The target is a DUF4537 domain-containing protein from an Acidobacteriota bacterium.

Target sequence: MPAKAEFKPKAGDRVLAEWGSETFEEATIKSVEGGKAQVVFGDNSENSVKLPEEVMPIPSTAIKVAPGDYVLGQYPFQKAMWIGGRVNSANGATVNIKFSNTDADSDVPADKVVKAPDYMIPAIKKDLNQ

Starting minibinder sequence: SSVIVKIVSLLKKAGASDKEIDEIMNEIRKVMRKMDSPDPDIDEILEEVEGVLEKHGISEEIIIEILEVVLPFLEEKLAEKKSQ

Folding the sequences together gives this model.
């Protein structure tokens, strides 16, 4: 019987952390205290993020996604940033994601996609369903 | 859309290559890091963002559009900082 791996972020862990503007960024946990984590992004800026919802493990394998799913996908033009979008299609290696109403959709490696946090979905929907 | 997507879209409109976009975005984010200081100066940050864009040859028309995207984001960050 497989057990679900429990995500317990600790100092030194590499994670995806809330950056703002429908975006998580790859970061290092600096400290964890009082239901929050202090994180350091690649540009050495810091943020205090709420646990559990504003931090996620960086995936090592592809997740199953379907057209219409709201996700965070590694943005081809800034790869440390995983940005809110909607899945158009997926094959075993690649997920095609709509990140904006004005730009061409982007192919993202299937192991660089996670489900969007629930709190973020209304904003992504509003932006993309105009 | 994310502020990041909006800026990249405008850099594509300006004709920047994927490599140039990555370089410019990294420089802009370094400047925006100054929002982390105790009393950030949004006007100074915008001037520095403008300077990055000018250095990379981005037209004045596109620079203005990018600054119009960046300003509300910085104002939102400042408001969040003051409410903490």
């Amino acid at each position: 019987m497989p057990a679900k791996a429990e995500f317990k972020p600790k100092a030194g862990d590499r994670v995806l952390a809330e950056w703002g503007s429908e975006t998580f960024e790859e970061a290092t946990i600096k400290s964890v205290e009082g239901g929050k984590a202090q994180v350091v992004f690649g540009d050495n800026s810091e943020n205090s993020v709420k646990l559990p919802e504003e931090v996620m493990p960086i995936p090592s394998t592809a997740i199953k996604v379907a057209p219409g799913d709201y996700v965070l996908g590694q943005y081809p033009f800034q790869k440390a940033m995983w940005i809110g979008g909607r899945v158009n299609s997926a094959n075993g290696a690649t997920v095609n994601i709509k990140f904006s109403n004005t730009d061409a959709d982007s192919d993202v490696p299937a192991d660089k996609v996670v489900k969007a946090p629930d709190y973020m979905i209304p904003a992504i929907k509003k932006d993309l369903n105009q | 859309s994310s502020v990041i997507v909006k800026i990249v879209s405008l850099l594509k409109k300006a004709g920047a290559s994927d490599k140039e976009i990555d370089e410019i975005m990294n420089e802009i984010r370094k400047v925006m890091r100054k929002m982390d200081s105790p009393d950030p100066d949004i006007d100074e940050i915008l001037e520095e963002v403008e300077g990055v864009l000018e250095k990379h040859g981005i037209s004045e028309e596109i620079i203005i559009e990018i600054l119009e995207v960046v300003l509300p984001f910085l104002e939102e960050k400042l408001a969040e900082k003051k409410s903490q």

Every structure and every change in binding here is computed, not measured.

## Design 1: D36F

We begin at the binder's second helix, where D36 only grazes the target's S45 and E46. Against the starting design, our reference, D36F is predicted to be binding-neutral. The ring settles against target W19, F41 and N47, but binder K12 loses its salt bridge to target D103, so gains and losses may cancel. We keep the reference.

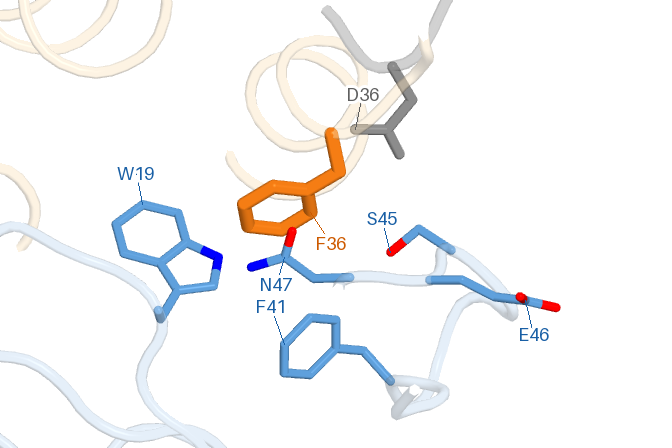
D36F beside target W19, F41 and N47, with the old side chain gray, the new one orange and target residues blue. These views use one predicted model apiece and draw its polar contacts as dashes; the text counts only contacts that most of the models share.

## Design 2: S9R/D22Y/R29M/D36H

Alongside D36, we replace S9 and D22, which hydrogen-bond to target D103 and Q78, and R29, which engages target E25, Q78 and M81. This variant's modelled bond with the target is weaker than the reference's. H36 reaches target W19, but M29 and Y22 give up polar bonds for packing, possibly a poor trade.

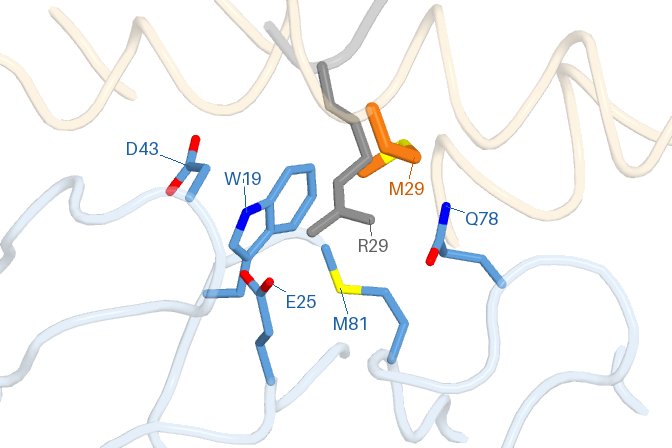
R29M near target W19, E25 and Q78.

## Design 3: V3Y/V5I/D18E/R33K

In the reference, V3 touches target W19 and S21, V5 meets Y75, I83 and F99, D18 rests on F77, and R33 contacts D43 and S45. The predicted interface is far worse. I5 and E18 keep their partners, but K33 almost lets go, Y3 loses target S21, and binder S2 loses its contacts. Tyrosine may crowd the start of the first helix.

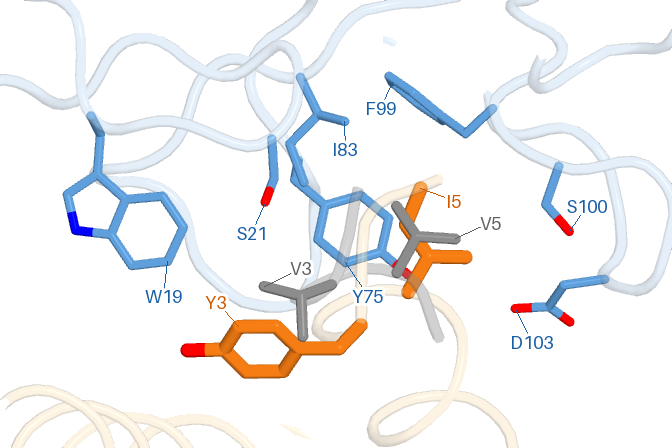
V5I and V3Y among target W19, S21, Y75, I83 and F99.

## Design 4: S37R

Binder S37 sits in a loop, with no lasting target contact. S37R is computed to be binding-neutral. Arginine finds no partner either, which probably explains why, and we leave it behind.

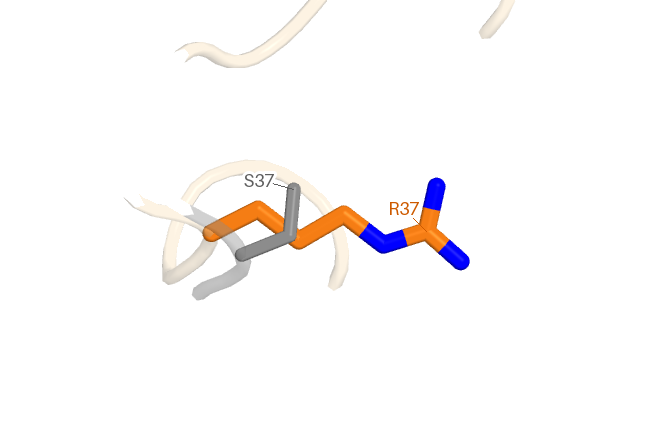
S37R, with no target residue close enough to draw.

## Design 5: I4F/V5W/K12Y/R29N

Besides V5 and R29, we replace I4, nestled among target W19, Y75, Q78, M81 and I83, and K12, which meets target F77 and D103. Predicted binding is far weaker than in the reference. Both large rings find contacts, but binder S2 is dislodged and positions 12 and 29 lose their salt bridges. Extra bulk may keep the first helix from seating properly.

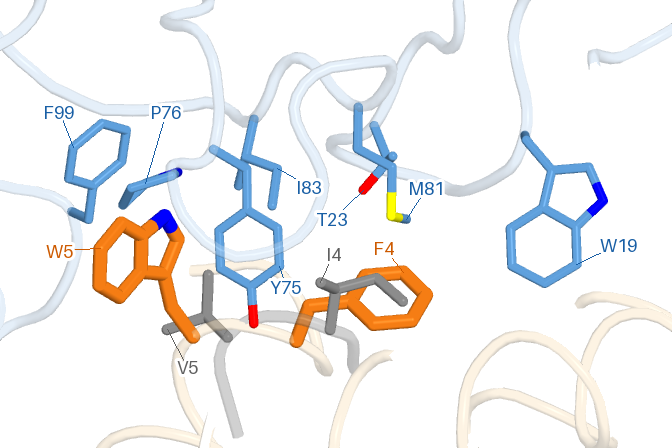
I4F and V5W among target W19, Y75, M81, I83 and F99.

## Design 6: S2D/I4R/D22G/R29I

Binder S2 hydrogen-bonds to target T23 and the backbone of S21, and touches I83. It changes along with I4 and two partners of target Q78, D22 and R29. The modelled interface falls far below the reference's. D2 loses the S21 bond, and binder V3 comes away. R4 also brings charge into a largely hydrophobic patch, a likely cost.

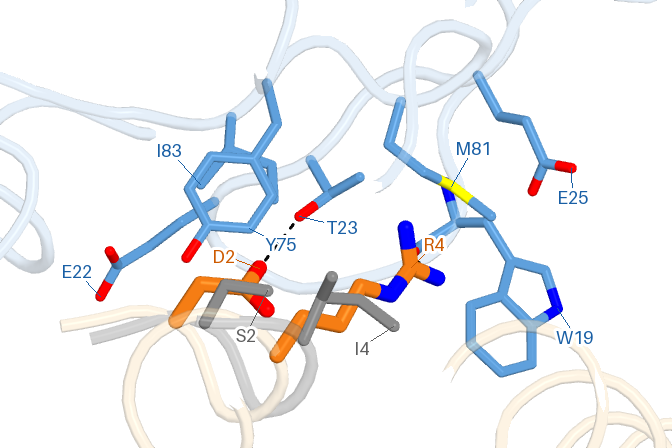
I4R and S2D near target W19, E22, T23 and I83.

## Design 7: S1Y/S2Y/R29E/R33N

The backbone of binder S1 bonds to target D127. Here both opening serines go, as do the arginines facing target E25 and D43. This is a large predicted loss for binding. No reliable pose emerges, so we can only speculate that the tyrosines are too big, or that acidic target residues repel E29.

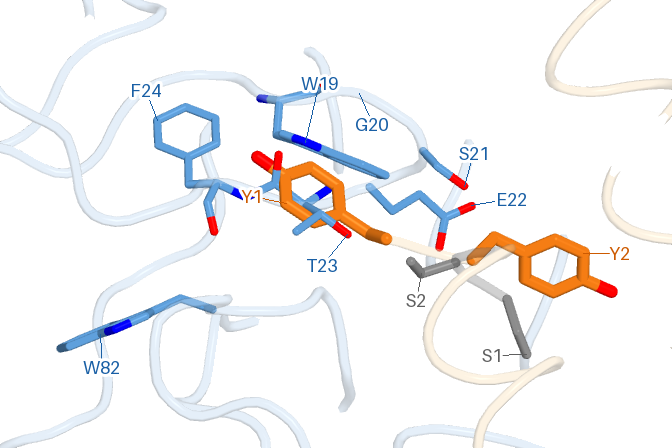
S2Y and S1Y, laid onto the earlier design's pose, near target S21, E22 and T23.

## Design 8: S2T/R33K/D36S/F73S

To replacements at S2, R33 and D36 we add one at F73, which lies on target W19 and S21 from the fourth helix. The variant's computed hold on the target is far weaker. K33 forms a salt bridge with target D43, but S36 and S73 make no stable contact, and T2 loses serine's hydrogen bonds. Binder V3 also lets go, suggesting a loosened grip around target W19 and S21.

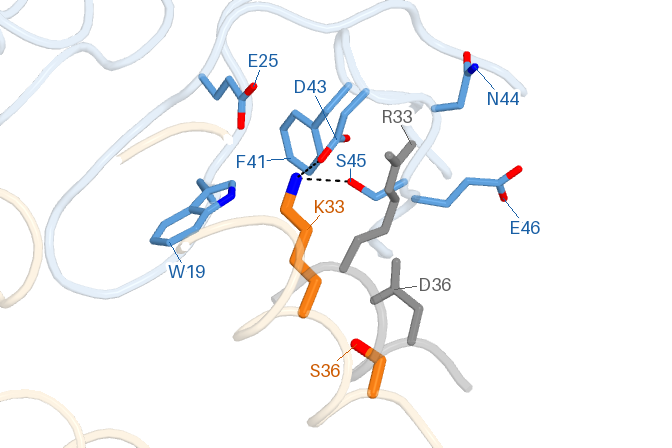
R33K and D36S near target W19, D43 and S45.

## Design 9: S1Q/V8I/R29W/R33N

Binder V8 leans on target Y75 and F77, and changes together with S1 and both interface arginines. We get a far poorer predicted interface. I8 keeps its partners and W29 spreads over target W19, E25, G42 and M81, yet binder S2 and V3 lose their bonds to target S21. The new contacts apparently cannot compensate.

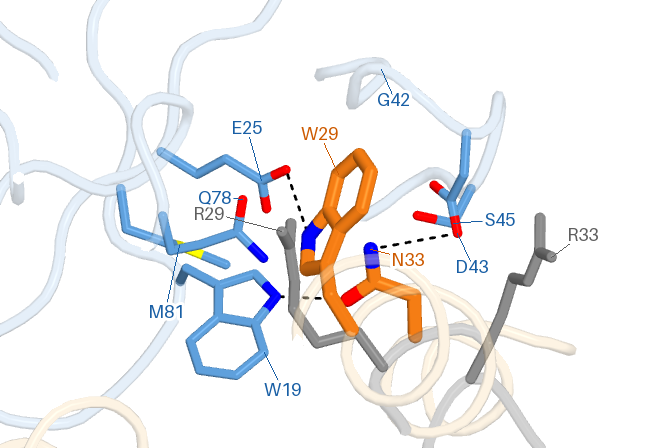
R29W and R33N near target W19, E25, D43 and M81.

## Design 10: V5A

Now V5 alone changes, against target Y75, I83 and F99. V5A is expected to be binding-neutral. Alanine only brushes those residues, so valine's packing may be dispensable, or offset by a new salt bridge from binder R33 to target D43. The reference stands.

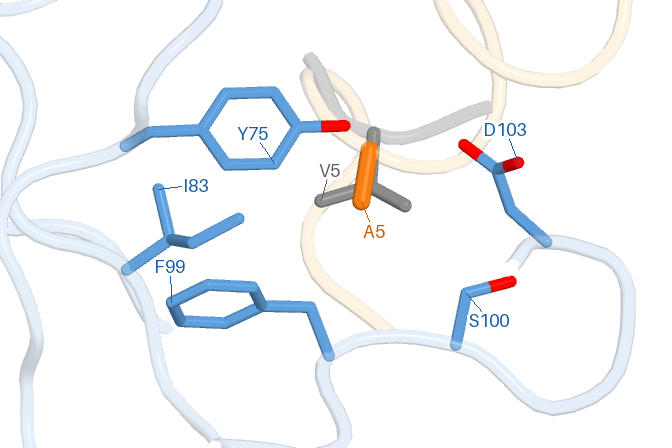
V5A facing target Y75, I83 and F99.

## Design 11: S2T

This replacement adds just a methyl group to S2, beside target S21, T23 and I83. The predicted bond with the target is weaker than the reference's. Threonine still touches S21 and I83 but makes neither hydrogen bond. Its branch probably keeps the hydroxyl from sitting where serine's does.

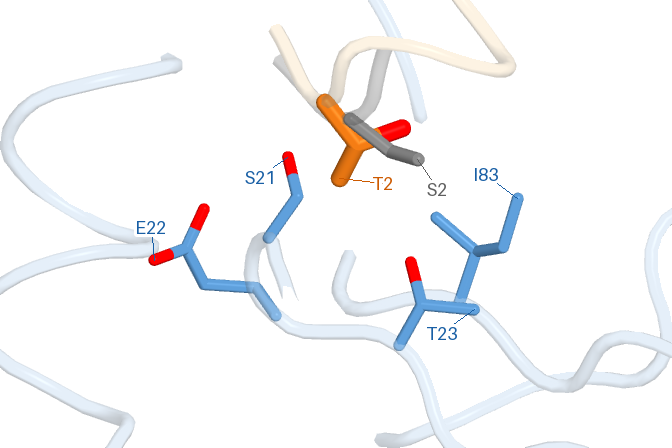
S2T beside target S21, T23 and I83.

## Design 12: S2P/I21A/R29Y/F73Y

Binder I21 skims target F77, and is replaced along with S2, R29 and F73. The computed interface is far worse. A21 rests on F77 and Y29 hydrogen-bonds to target E25, but binder V3 detaches and Y73 loses target S21. Proline has no hydroxyl, so lost bonds at position 2 plausibly contribute.

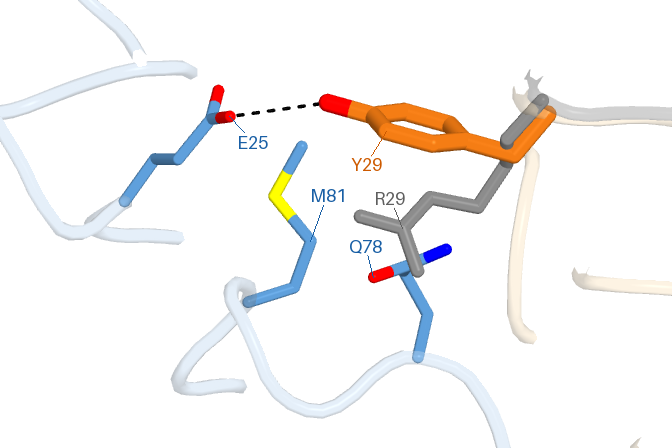
R29Y near target E25, Q78 and M81, with the old binder laid onto the new pose.

## Design 13: K77Y

Binder K77, on the fourth helix, hydrogen-bonds to the backbone of target W19. K77Y is binding-neutral in the prediction. Tyrosine drops that bond and only grazes target N47, so the bond seems to matter little. Our reference is still the starting design.

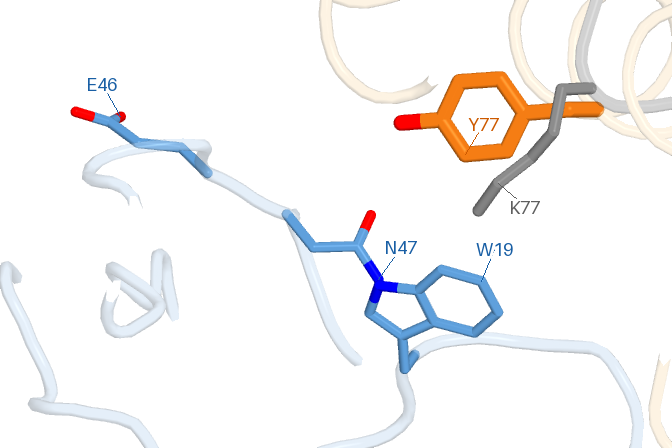
K77Y near target W19, E46 and N47.

## Design 14: K12H/R29V/D36F/E61S

K12 and R29 form salt bridges with target D103 and E25, D36 is marginal, and E61 has no regular target contact. This variant's predicted bond with the target is stronger, and it becomes the reference.

H12 touches target F77 and hydrogen-bonds to D103, V29 rests on Q78 and M81, and F36 covers W19, F41 and N47. S61 remains uninvolved. Binder R33 now pairs with target E25, perhaps freeing position 29 to be nonpolar. D36F alone was neutral, and we cannot credit any single replacement.

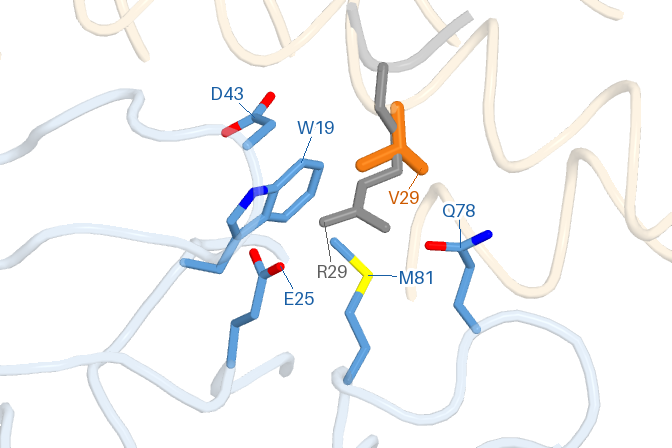
R29V near target E25, Q78 and M81.

## Design 15: R33K

In this reference, R33 forms salt bridges with target E25 and D43 and touches F41 and S45. R33K gives a better modelled interface, and we carry it forward. Lysine keeps both bridges and lies against target W19, while binder F36 adds contact with target E46. The slimmer side chain may fit better beside F36. Designs 3 and 8 also carried lysine here, but without F36 and amid other replacements.

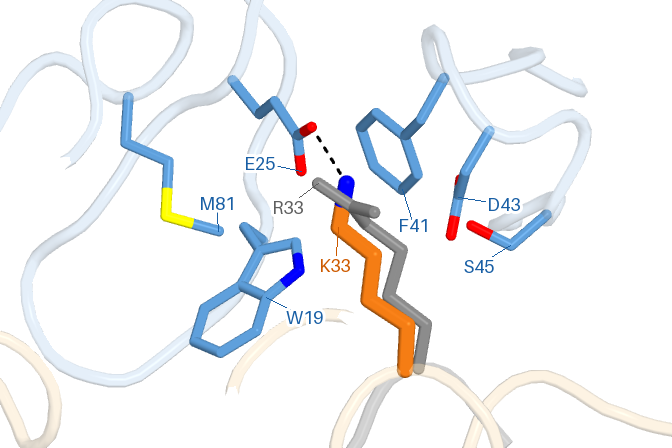
R33K among target W19, E25, F41 and D43.

## Design 16: D22W/K33N/F36N/F73D

Binder D22 now rests on target F77, while K33, F36 and F73 all touch target W19. Replacing the four is a large predicted loss for binding. The binder adopts a different pose, with W22 near target E25 and Q78, and N36 and D73 out of steady contact. Removing two rings and a positive charge probably undoes the hold around W19.

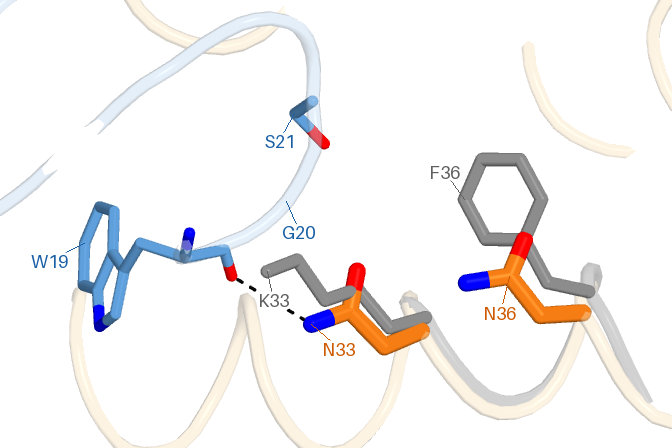
K33N and F36N near target W19, G20 and S21, with the old binder laid onto the new pose.

## Design 17: V5W

Binder V5 currently touches target Y75, I83, F99 and S100. With V5W, computed binding is far weaker than in the reference. Tryptophan keeps the first three partners, while binder S2 loses target I83. The contacts hardly explain so large a drop, but since alanine was tolerated, crowding is a reasonable guess.

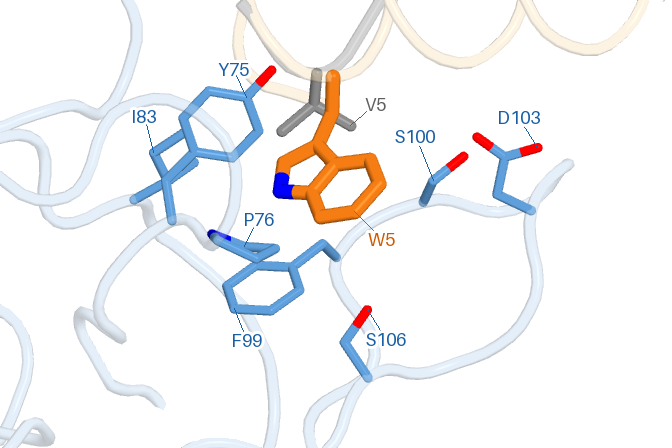
V5W among target Y75, I83, F99 and S100.

## What this target wants

The best binder is design 15, carrying K12H/R29V/R33K/D36F/E61S. It is predicted to bind far better than the start, with a confidently modelled interface.

Final sequence: SSVIVKIVSLLHKAGASDKEIDEIMNEIVKVMKKMFSPDPDIDEILEEVEGVLEKHGISESIIIEILEVVLPFLEEKLAEKKSQ

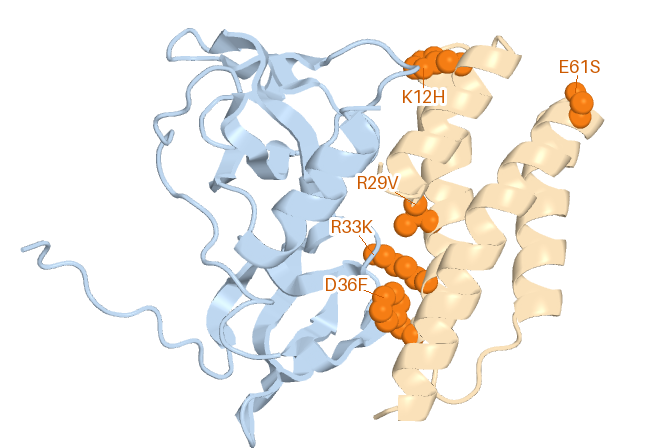
The final complex, with the target pale blue, the binder pale orange and side chains that differ from the start as orange spheres.

At the binder's N-terminus, the predictions favor serine at position 2, bonded to target S21 and T23. Aliphatic V3, I4, V5 and V8 then cover the target surface running from W19 through I83 and Y75 to F77. Position 5 tolerates a smaller side chain, but tryptophan there is disfavored, as is threonine at 2.

Around target W19, they favor aromatic F36 and F73, with lysine at 33 pairing with target E25 and D43. H12 against target D103 and V29 against Q78 suit this arrangement, although their benefit, like F36's, appears only in combination. Positions 37 and 77 seem to offer little.

Above all, the predictions favor leaving the start of the first helix seated on the target. Many of the weakest designs disturb it, and added contacts elsewhere do not rescue them.